Designing a minibinder against a NUDIX hydrolase

The starting design was a helical minibinder of 86 residues, set against a NUDIX hydrolase from the Terrabacteria group, or possibly one domain of it. All structures and binding outcomes here are computer predictions, and none was measured.

Target: MFEGRVVSLRVDEVILTPGGRRARREVVEHPGAVGVVPVTAEGEVVLVRQYRYSVGEPLLEIPAGTIEPGEDPDDTVSRELAEETGYVAGETRRLASLYSSPGFCNEVIHIYLALVDPRPAELPAPDADEHLEVVMMPLDDAVALARSGGFKDAKSTVGILLAAPLLG

Starting design: SSAARVAEMLDRMLDRVQRLRGPKDLDRIRRMMGFLRMMIHILGDSPNAGTPAYQALIAFAKRLLAQLSRKARRAEAQLRRSGRGQ

Predicted complex (target, then binder):
């Protein structure tokens, strides 16, 4: 029906069983995404603050990005982390794979923990159309923020809360 | 490689551990201990956990964790002595 740069909208007509009643189903298609909880050797989490047009405000979030055609989520993690923050992943672990809004969208977000290291040389410049600010805080402070509802998006909340038990 | 990057992280942490002492460093010591516990969990759960490289990294991380634990205990004891005198 509609095909955008990132999402598509399709409207399906389905036949319900039993009874054969017709119904319409509206589906936003999305190729999938990763979110990354990047933790430094100083025990800080690397976050981004960016304006989210769809909700009309800047949000503090874990780094995240869309999986490109043919790309493995593990490779998306490394690429998006470097592009958005300039950090390089050493070891990663998948924490969860979640539907973001299954009532109308088929996007899956794969949430990773990454042990990270700064790599200042030869890092790509941020996209000129993205106004990202890198924000660092102790992971414990991020956990407290997540527990109090201070993150406004599900992937950041889930990722940070799932990383917390690994602190020991 | 992932293993090489982890080794570099641990080498840099070793250098920093040598300079950490006293109660002023306690928060940093505890955060680095948390990072090392996280690393040990992740390396131990890896499909590569049985390889000699990962075994060496886990052992290295455990040694750093032990050093930091001793430093934390000393710093905590120093704080308790500073609170005595009543």
């Amino acid at each position: 029906m509609f095909e955008g740069r990132v999402v598509s909208l399709r409207v399906d007509e389905v036949i319900l069983t039993p009874g054969g009643r017709r119904a319409r189903r509206e589906v936003v298609e999305h190729p999938g995404a990763v979110g990354v909880v990047p933790v430094t050797a100083e025990g800080e989490v690397v976050l981004v603050r960016q304006y989210r047009y769809s909700v009309g405000e800047p949000l503090l979030e874990i780094p995240a990005g869309t999986i490109e055609p043919g790309e493995d989520p593990d490779d998306t993690v490394s690429r998006e982390l470097a592009e958005e923050t300039g950090y390089v992943a050493g070891e990663t672990r998948r924490l969860a794979s979640l539907y973001s809004s299954p009532g109308f969208c088929n996007e899956v977000i794969h949430i990773y923990l990454a042990l990270v290291d700064p790599r200042p040389a030869e890092l790509p410049a941020p996209d000129a159309d993205e106004h990202l600010e890198v924000v660092m805080m102790p992971l414990d402070d991020a956990v407290a923020l997540a527990r109090s509802g201070g993150f406004k998006d599900a992937k950041s909340t889930v990722g940070i809360l799932l990383a917390a038990p690994l602190l020991g | 490689s992932s293993a090489a990057r982890v080794a570099e992280m641990l080498d840099r942490m070793l250098d920093r551990v040598q300079r950490l002492r006293g109660p002023k460093d306690l928060d940093r010591i505890r955060r680095m201990m948390g990072f090392l516990r996280m690393m040990i969990h992740i390396l131990g759960d890896s499909p590569n956990a049985g390889t000699p490289a990962y075994q060496a990294l886990i052992a290295f991380a455990k040694r750093l964790l032990a050093q930091l634990s001793r430093k934390a205990r000393r710093a905590e004891a120093q704080l308790r002595r500073s609170g005595r005198g009543q």

The binder lay across several target strands and a neighboring helix. From its second helix, Phe35, Met38, Met39 and Ile42 covered a hydrophobic patch formed by target Val39, Leu113, Leu115, Leu166 and Leu167. Its first helix ran past target Gly90, Asp117 and Ala41. Around the edge, binder Arg12 paired with target Asp117, binder Arg16 and Arg28 with target Glu42, and binder Asp45 with target Arg93. Binder Ser2 and Tyr54 hydrogen-bonded to target Glu91. Every replacement below was made in the binder, and each mutant was built from and compared with the best design so far.

The first mutant combined Arg28→Tyr, Arg31→Phe and His41→Tyr in the second helix, and predicted binding was reduced. Tyr28 reached the backbone of target Ala41 but could not keep the salt bridge to target Glu42. Phe31 found nonpolar contacts with target Val39 and Leu167 while giving up a hydrogen bond to the Glu42 backbone. Tyr41 shifted from target Leu166 to Arg93. The added aromatic surface apparently did not repay the lost polar bonds.

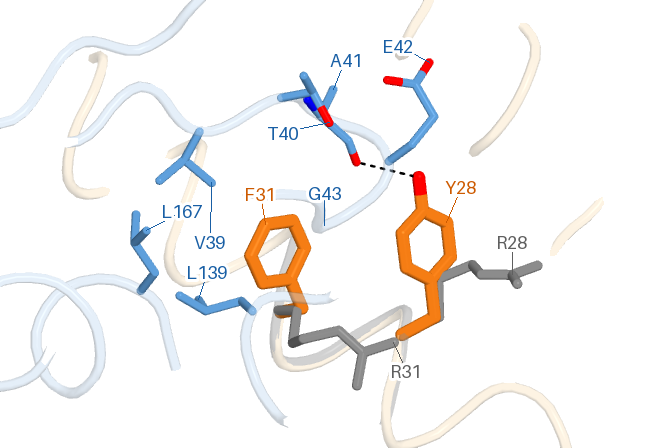
Arg31→Phe and Arg28→Tyr near target Val39, Glu42 and Leu167, with the old binder laid onto the new pose, old side chains gray, new ones orange and target residues blue. The close-ups each come from a single predicted structure, whose polar contacts are dashed; the discussion ignores those that don't recur across predictions.

With Met9→Ile and Arg16→Lys in the first helix, predicted binding improved. Ile9 touched only target Asp117, where methionine had also reached Leu115 and Val116. Lys16 preserved the salt bridge to target Glu42, and binder Arg31 gained contact with target Pro138. These contacts do not readily explain the gain, and neither replacement can be credited alone. Both were carried forward in the new best design so far.

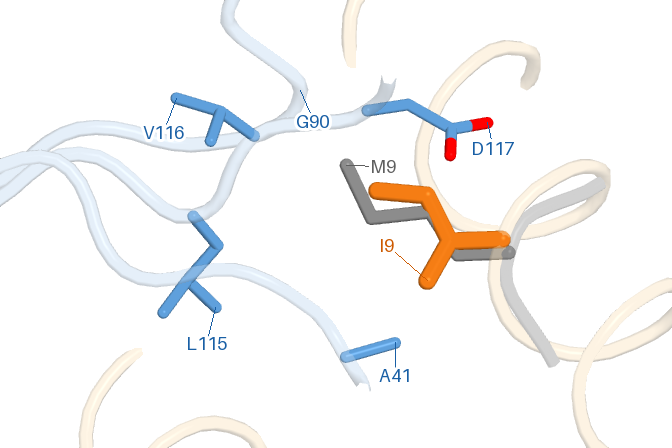
Met9→Ile beside target Leu115, Val116 and Asp117.

Ile9→His, Gly34→Trp and Met38→Val together greatly reduced predicted binding. The mutant could not be placed reliably on the target, so its contacts are unknown. Valine is probably too short to span the hydrophobic patch as Met38 had, and tryptophan may have crowded the space between Gly34 and target Leu166 and Leu167.

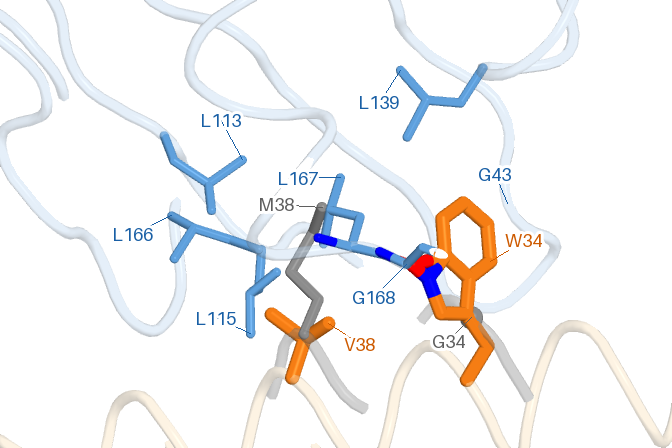
Met38→Val and Gly34→Trp near target Leu113, Leu115, Leu166 and Leu167.

Next came Ile9→Leu, Arg31→Ala and Phe35→Tyr, which sharply reduced predicted binding. Leu9 only grazed target Asp117, and Ala31 lost the hydrogen bond to target Glu42. Tyr35 bonded to the backbone of target Val116 but left Val39. Binder Arg37 and Met38 also lost their hydrogen bonds to the backbone of the target helix, suggesting that the binder's second helix sat less snugly.

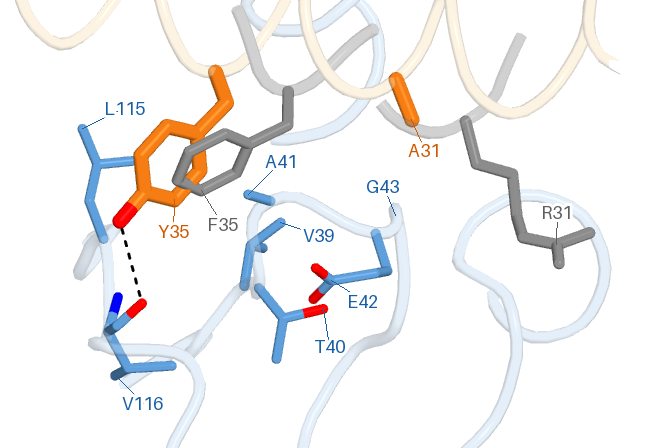
Phe35→Tyr and Arg31→Ala near target Val39, Glu42, Leu115 and Val116.

For Asp45→Glu with Tyr54→Met, predicted binding was reduced. The longer Glu45 still paired with target Arg93. Met54, in the third helix, had no lasting contact with the target, whereas tyrosine had rested against target Glu91 and donated a hydrogen bond to it. That loss is the likelier cause, though it was not isolated.

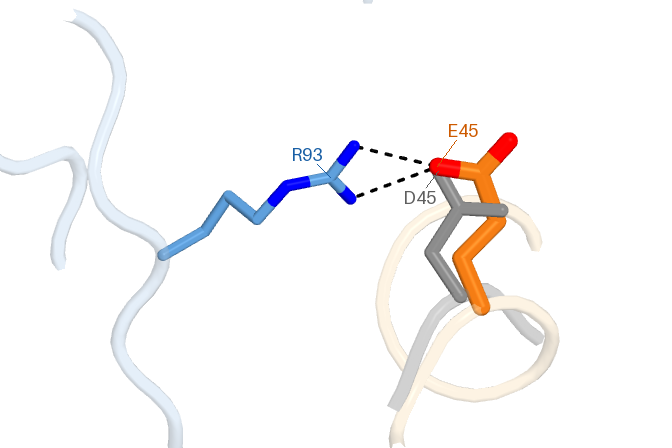
Asp45→Glu beside target Arg93.

Asp25→Asn and Gly85→Pro left predicted binding essentially unchanged. Neither position, in the second and third helices respectively, held a contact with the target before or after, which fits the lack of effect. The replacements were not kept.

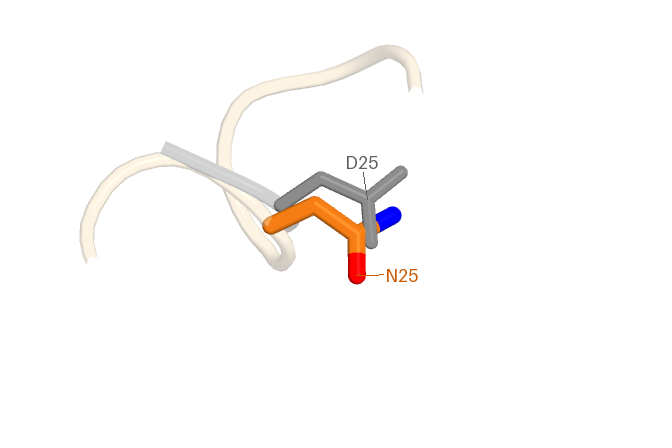
Asp25→Asn, with no target residue near enough to be drawn.

A mutant carrying Arg5→Ala, Met38→Phe and Met39→Tyr showed a large reduction in predicted binding. Ala5 lost arginine's hydrogen bond to the backbone of target Ala89 and most of its contact with Val88 and Gly90. Phe38 stayed on the target's leucines but no longer reached Val39, while Tyr39 extended to target Glu91. Two rigid rings side by side may have fitted the patch less well than flexible methionines.

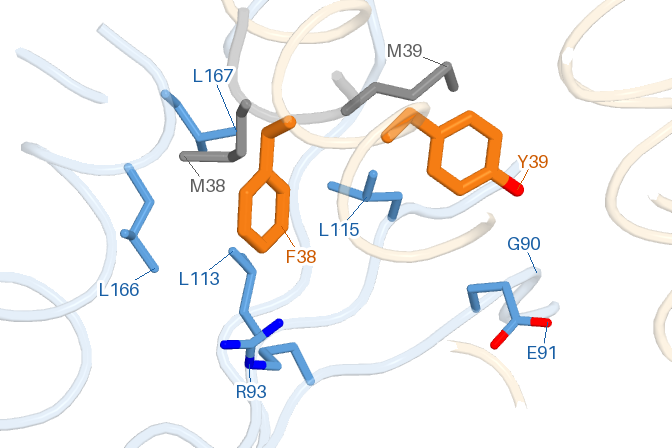
Met38→Phe and Met39→Tyr near target Glu91, Leu113, Leu115 and Leu166.

The charge reversals Lys16→Glu and Arg28→Glu reduced predicted binding. Both original side chains had formed salt bridges with target Glu42. Afterwards Glu16 made no persistent contact and Glu28 only brushed Glu42, as expected when like charges meet. With no other contacts changing, this suggested that Glu42 favors positive neighbors.

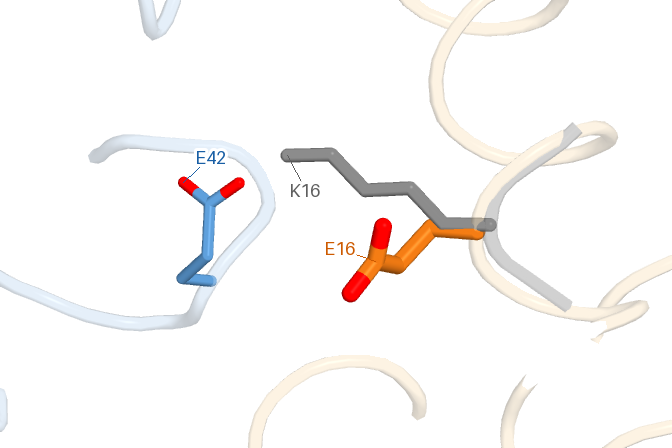
Lys16→Glu beside target Glu42.

Ser2→Asp with Met13→Arg, both in the first helix, reduced predicted binding severely. No dependable pose emerged, so any explanation rests on the old contacts. Ser2 had hydrogen-bonded to target Glu91, which would tend to repel aspartate. Met13 had lain against target Ala41, a nonpolar contact less suited to arginine.

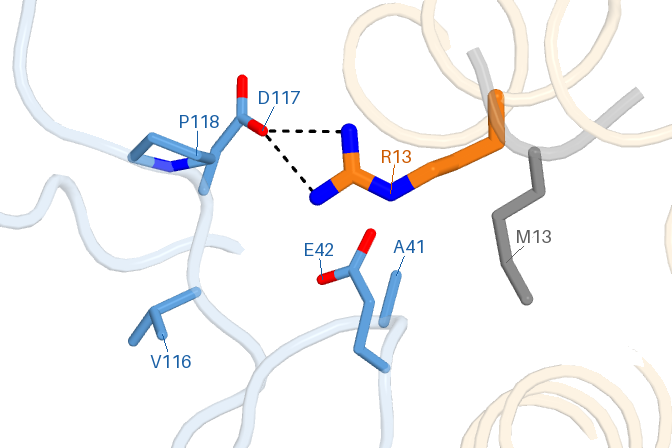
Met13→Arg near target Ala41, Glu42 and Asp117.

When Ile9→His, His41→Asp and Tyr54→Lys were combined, predicted binding was reduced. His9 stayed against target Asp117. Asp41 turned a hydrogen bond with target Arg93 into a salt bridge but left Leu166. Lys54, despite its complementary charge, hardly met target Glu91, and binder Arg28 lost its bridge to target Glu42. As with methionine at position 54, the tyrosine's hydrogen bond went unreplaced, which may have contributed.

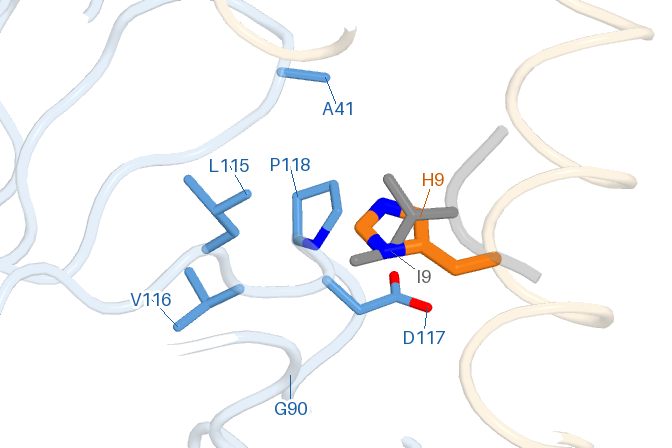
Ile9→His near target Leu115, Val116 and Asp117.

Arg5→Met, Arg31→Glu and Ile42→Phe brought a steep reduction in predicted binding. The binder's position was too uncertain for contacts to be read. Both arginines had donated hydrogen bonds to the target backbone, which neither new side chain could do, and Glu31 put negative charge near target Glu42. Phenylalanine may also have been a poor match for the place Ile42 occupied between target Glu91, Arg93 and Leu115.

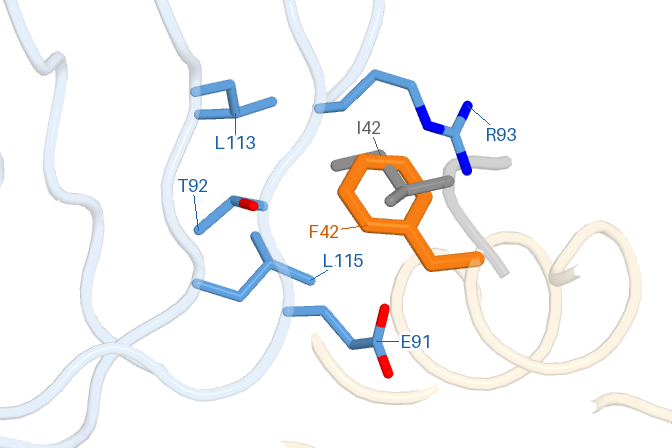
Ile42→Phe near target Glu91, Arg93, Leu113 and Leu115.

The combination of Ser2→Ala, Ile9→Leu and Arg31→Leu strongly reduced predicted binding. Ala2 touched target Glu91 but lost serine's hydrogen bonds to it and to Gly90. Leu9 added contact with target Val116. Leu31 only skimmed target Glu42, and the salt bridge from binder Arg28 to that residue disappeared. Nonpolar side chains again seemed poor substitutes for hydrogen-bond donors at this edge.

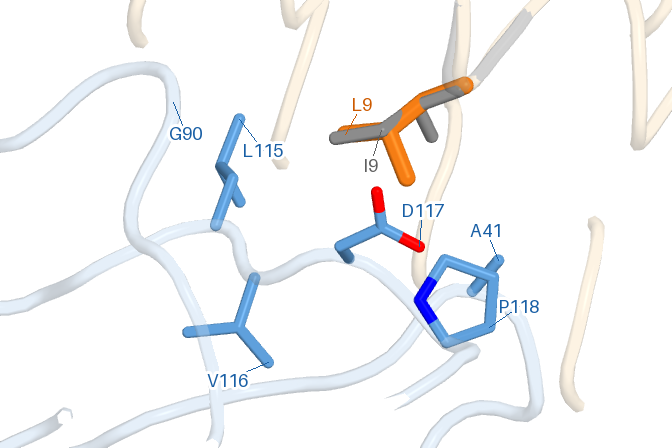
Ile9→Leu near target Leu115, Val116 and Asp117.

With Gly34→Lys and Ile42→Leu in the second helix, predicted binding was much reduced. Lys34 gained a salt bridge to target Asp140 and contact with Leu167, while Leu42 kept the same partners as isoleucine. However, binder Arg37 and Met38 lost their hydrogen bonds to the backbone of target Leu167 and Leu166. A long side chain at position 34 may have wedged the two helices apart, although the change in branching at 42 could also matter.

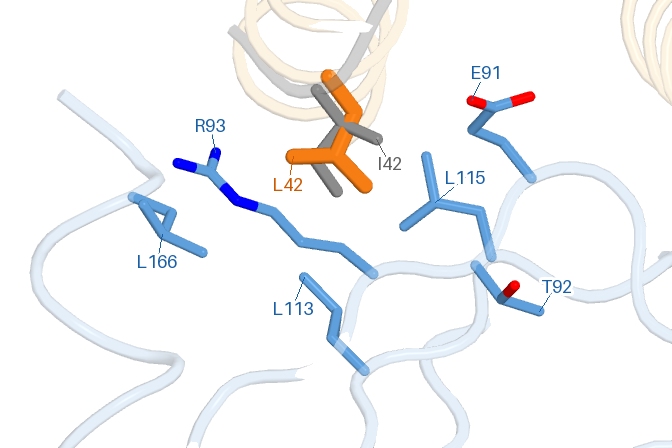
Ile42→Leu near target Glu91, Arg93 and Leu115.

Met32→His, in the second helix, and Ser46→His, in the following loop, reduced predicted binding by a wide margin. Both positions had been at the fringe of the interface. His32 now pressed against target Glu42, and His46 hydrogen-bonded to target Glu91. Meanwhile binder Arg28 and Arg31 lost their bonds to Glu42, and binder Met38 left target Val39. His32 may have displaced more useful partners of Glu42.

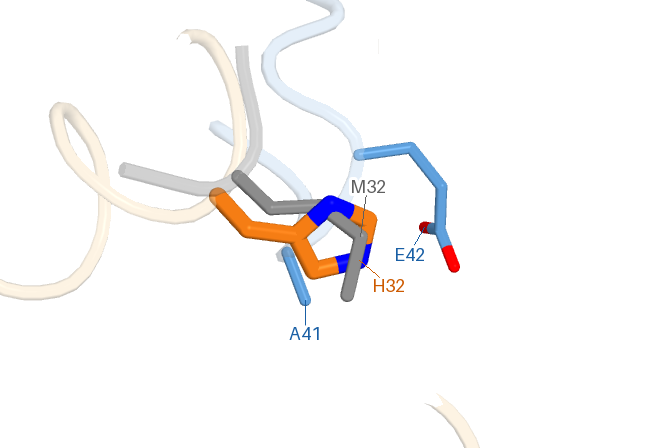
Met32→His beside target Ala41 and Glu42.

Met38→Trp, His41→Leu and Ile42→Met gave markedly reduced predicted binding. Trp38 hydrogen-bonded to the backbone of target Ala163 and Ala164 but lost Val39 and Leu167. Leu41 could not keep the hydrogen bond to target Arg93, and Met42 spread onto target Thr92 and Leu113. Binder Arg37 also lost its bond to target Leu167. Neither ring tried at position 38 had reproduced methionine's reach across the patch, so shape probably mattered more than bulk.

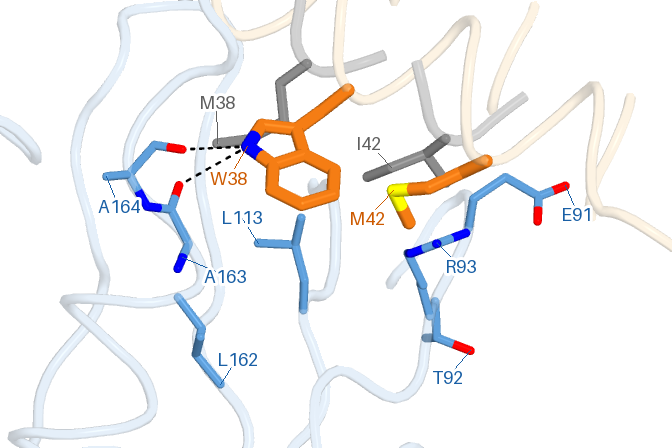
Met38→Trp and Ile42→Met near target Arg93, Leu113, Ala163 and Ala164.

For Met39→Ala, Gly44→Glu and Ser46→Lys, predicted binding was improved. Ala39 still touched target Leu115 despite its small size, and Glu44, like glycine, stayed clear of the target. Lys46 lay along target Glu91, formed a salt bridge with it and hydrogen-bonded to the backbone of Thr92. The backbone of binder Ala3 also bonded to Glu91, although binder Met38 lost target Leu115. Lysine's length and charge offer a plausible explanation, but its effect was not separated from the others. All three replacements were kept.

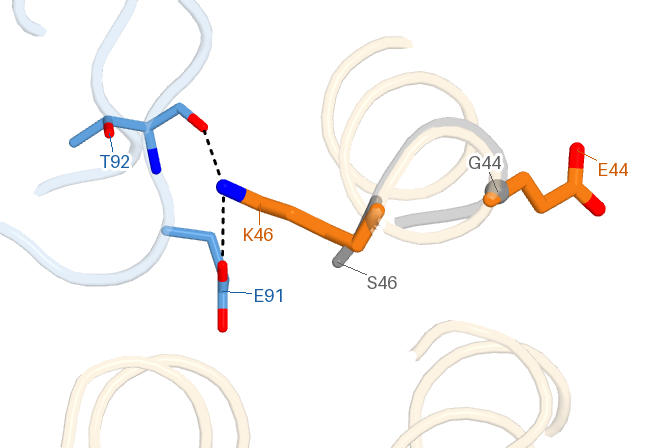
Ser46→Lys and Gly44→Glu, with target Glu91 and Thr92.

That mutant was the best design overall, with a confidently modelled interface and better predicted binding than the start. It carried Met9→Ile, Arg16→Lys, Met39→Ala, Gly44→Glu and Ser46→Lys.

Final design: SSAARVAEILDRMLDKVQRLRGPKDLDRIRRMMGFLRMAIHILEDKPNAGTPAYQALIAFAKRLLAQLSRKARRAEAQLRRSGRGQ

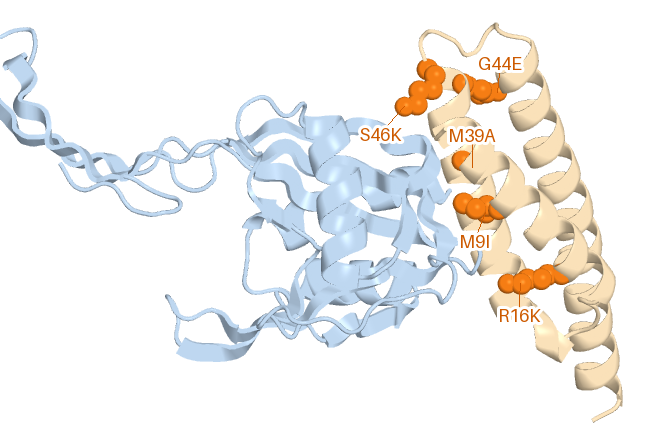
The whole final complex, with the target pale blue, the binder pale orange and side chains that differ from the start as orange spheres.

Because replacements always came in groups, the preferences at single positions remain inferences. Over the target's hydrophobic patch, the predictions favor binder Phe35, a flexible Met38 and a branched Ile42, with glycine at 34 leaving room for the target helix and Arg37 bonding to its backbone. Alanine sufficed at binder position 39, and the first helix did best with Ile9 and Met13.

Around that patch, the predictions favor positive charges and hydrogen-bond donors facing the target's acidic residues. Target Glu42 was served by binder Lys16, Arg28 and Arg31, target Asp117 by binder Arg5 and Arg12, and target Glu91 by binder Ser2, Lys46 and Tyr54. They disfavor acidic side chains near those glutamates, nonpolar substitutes for the donors, large residues at binder position 34 and aromatic rings at 38. Above all, they disfavor gaining a new contact at the cost of the bonds already holding the target's Glu42 loop and helix.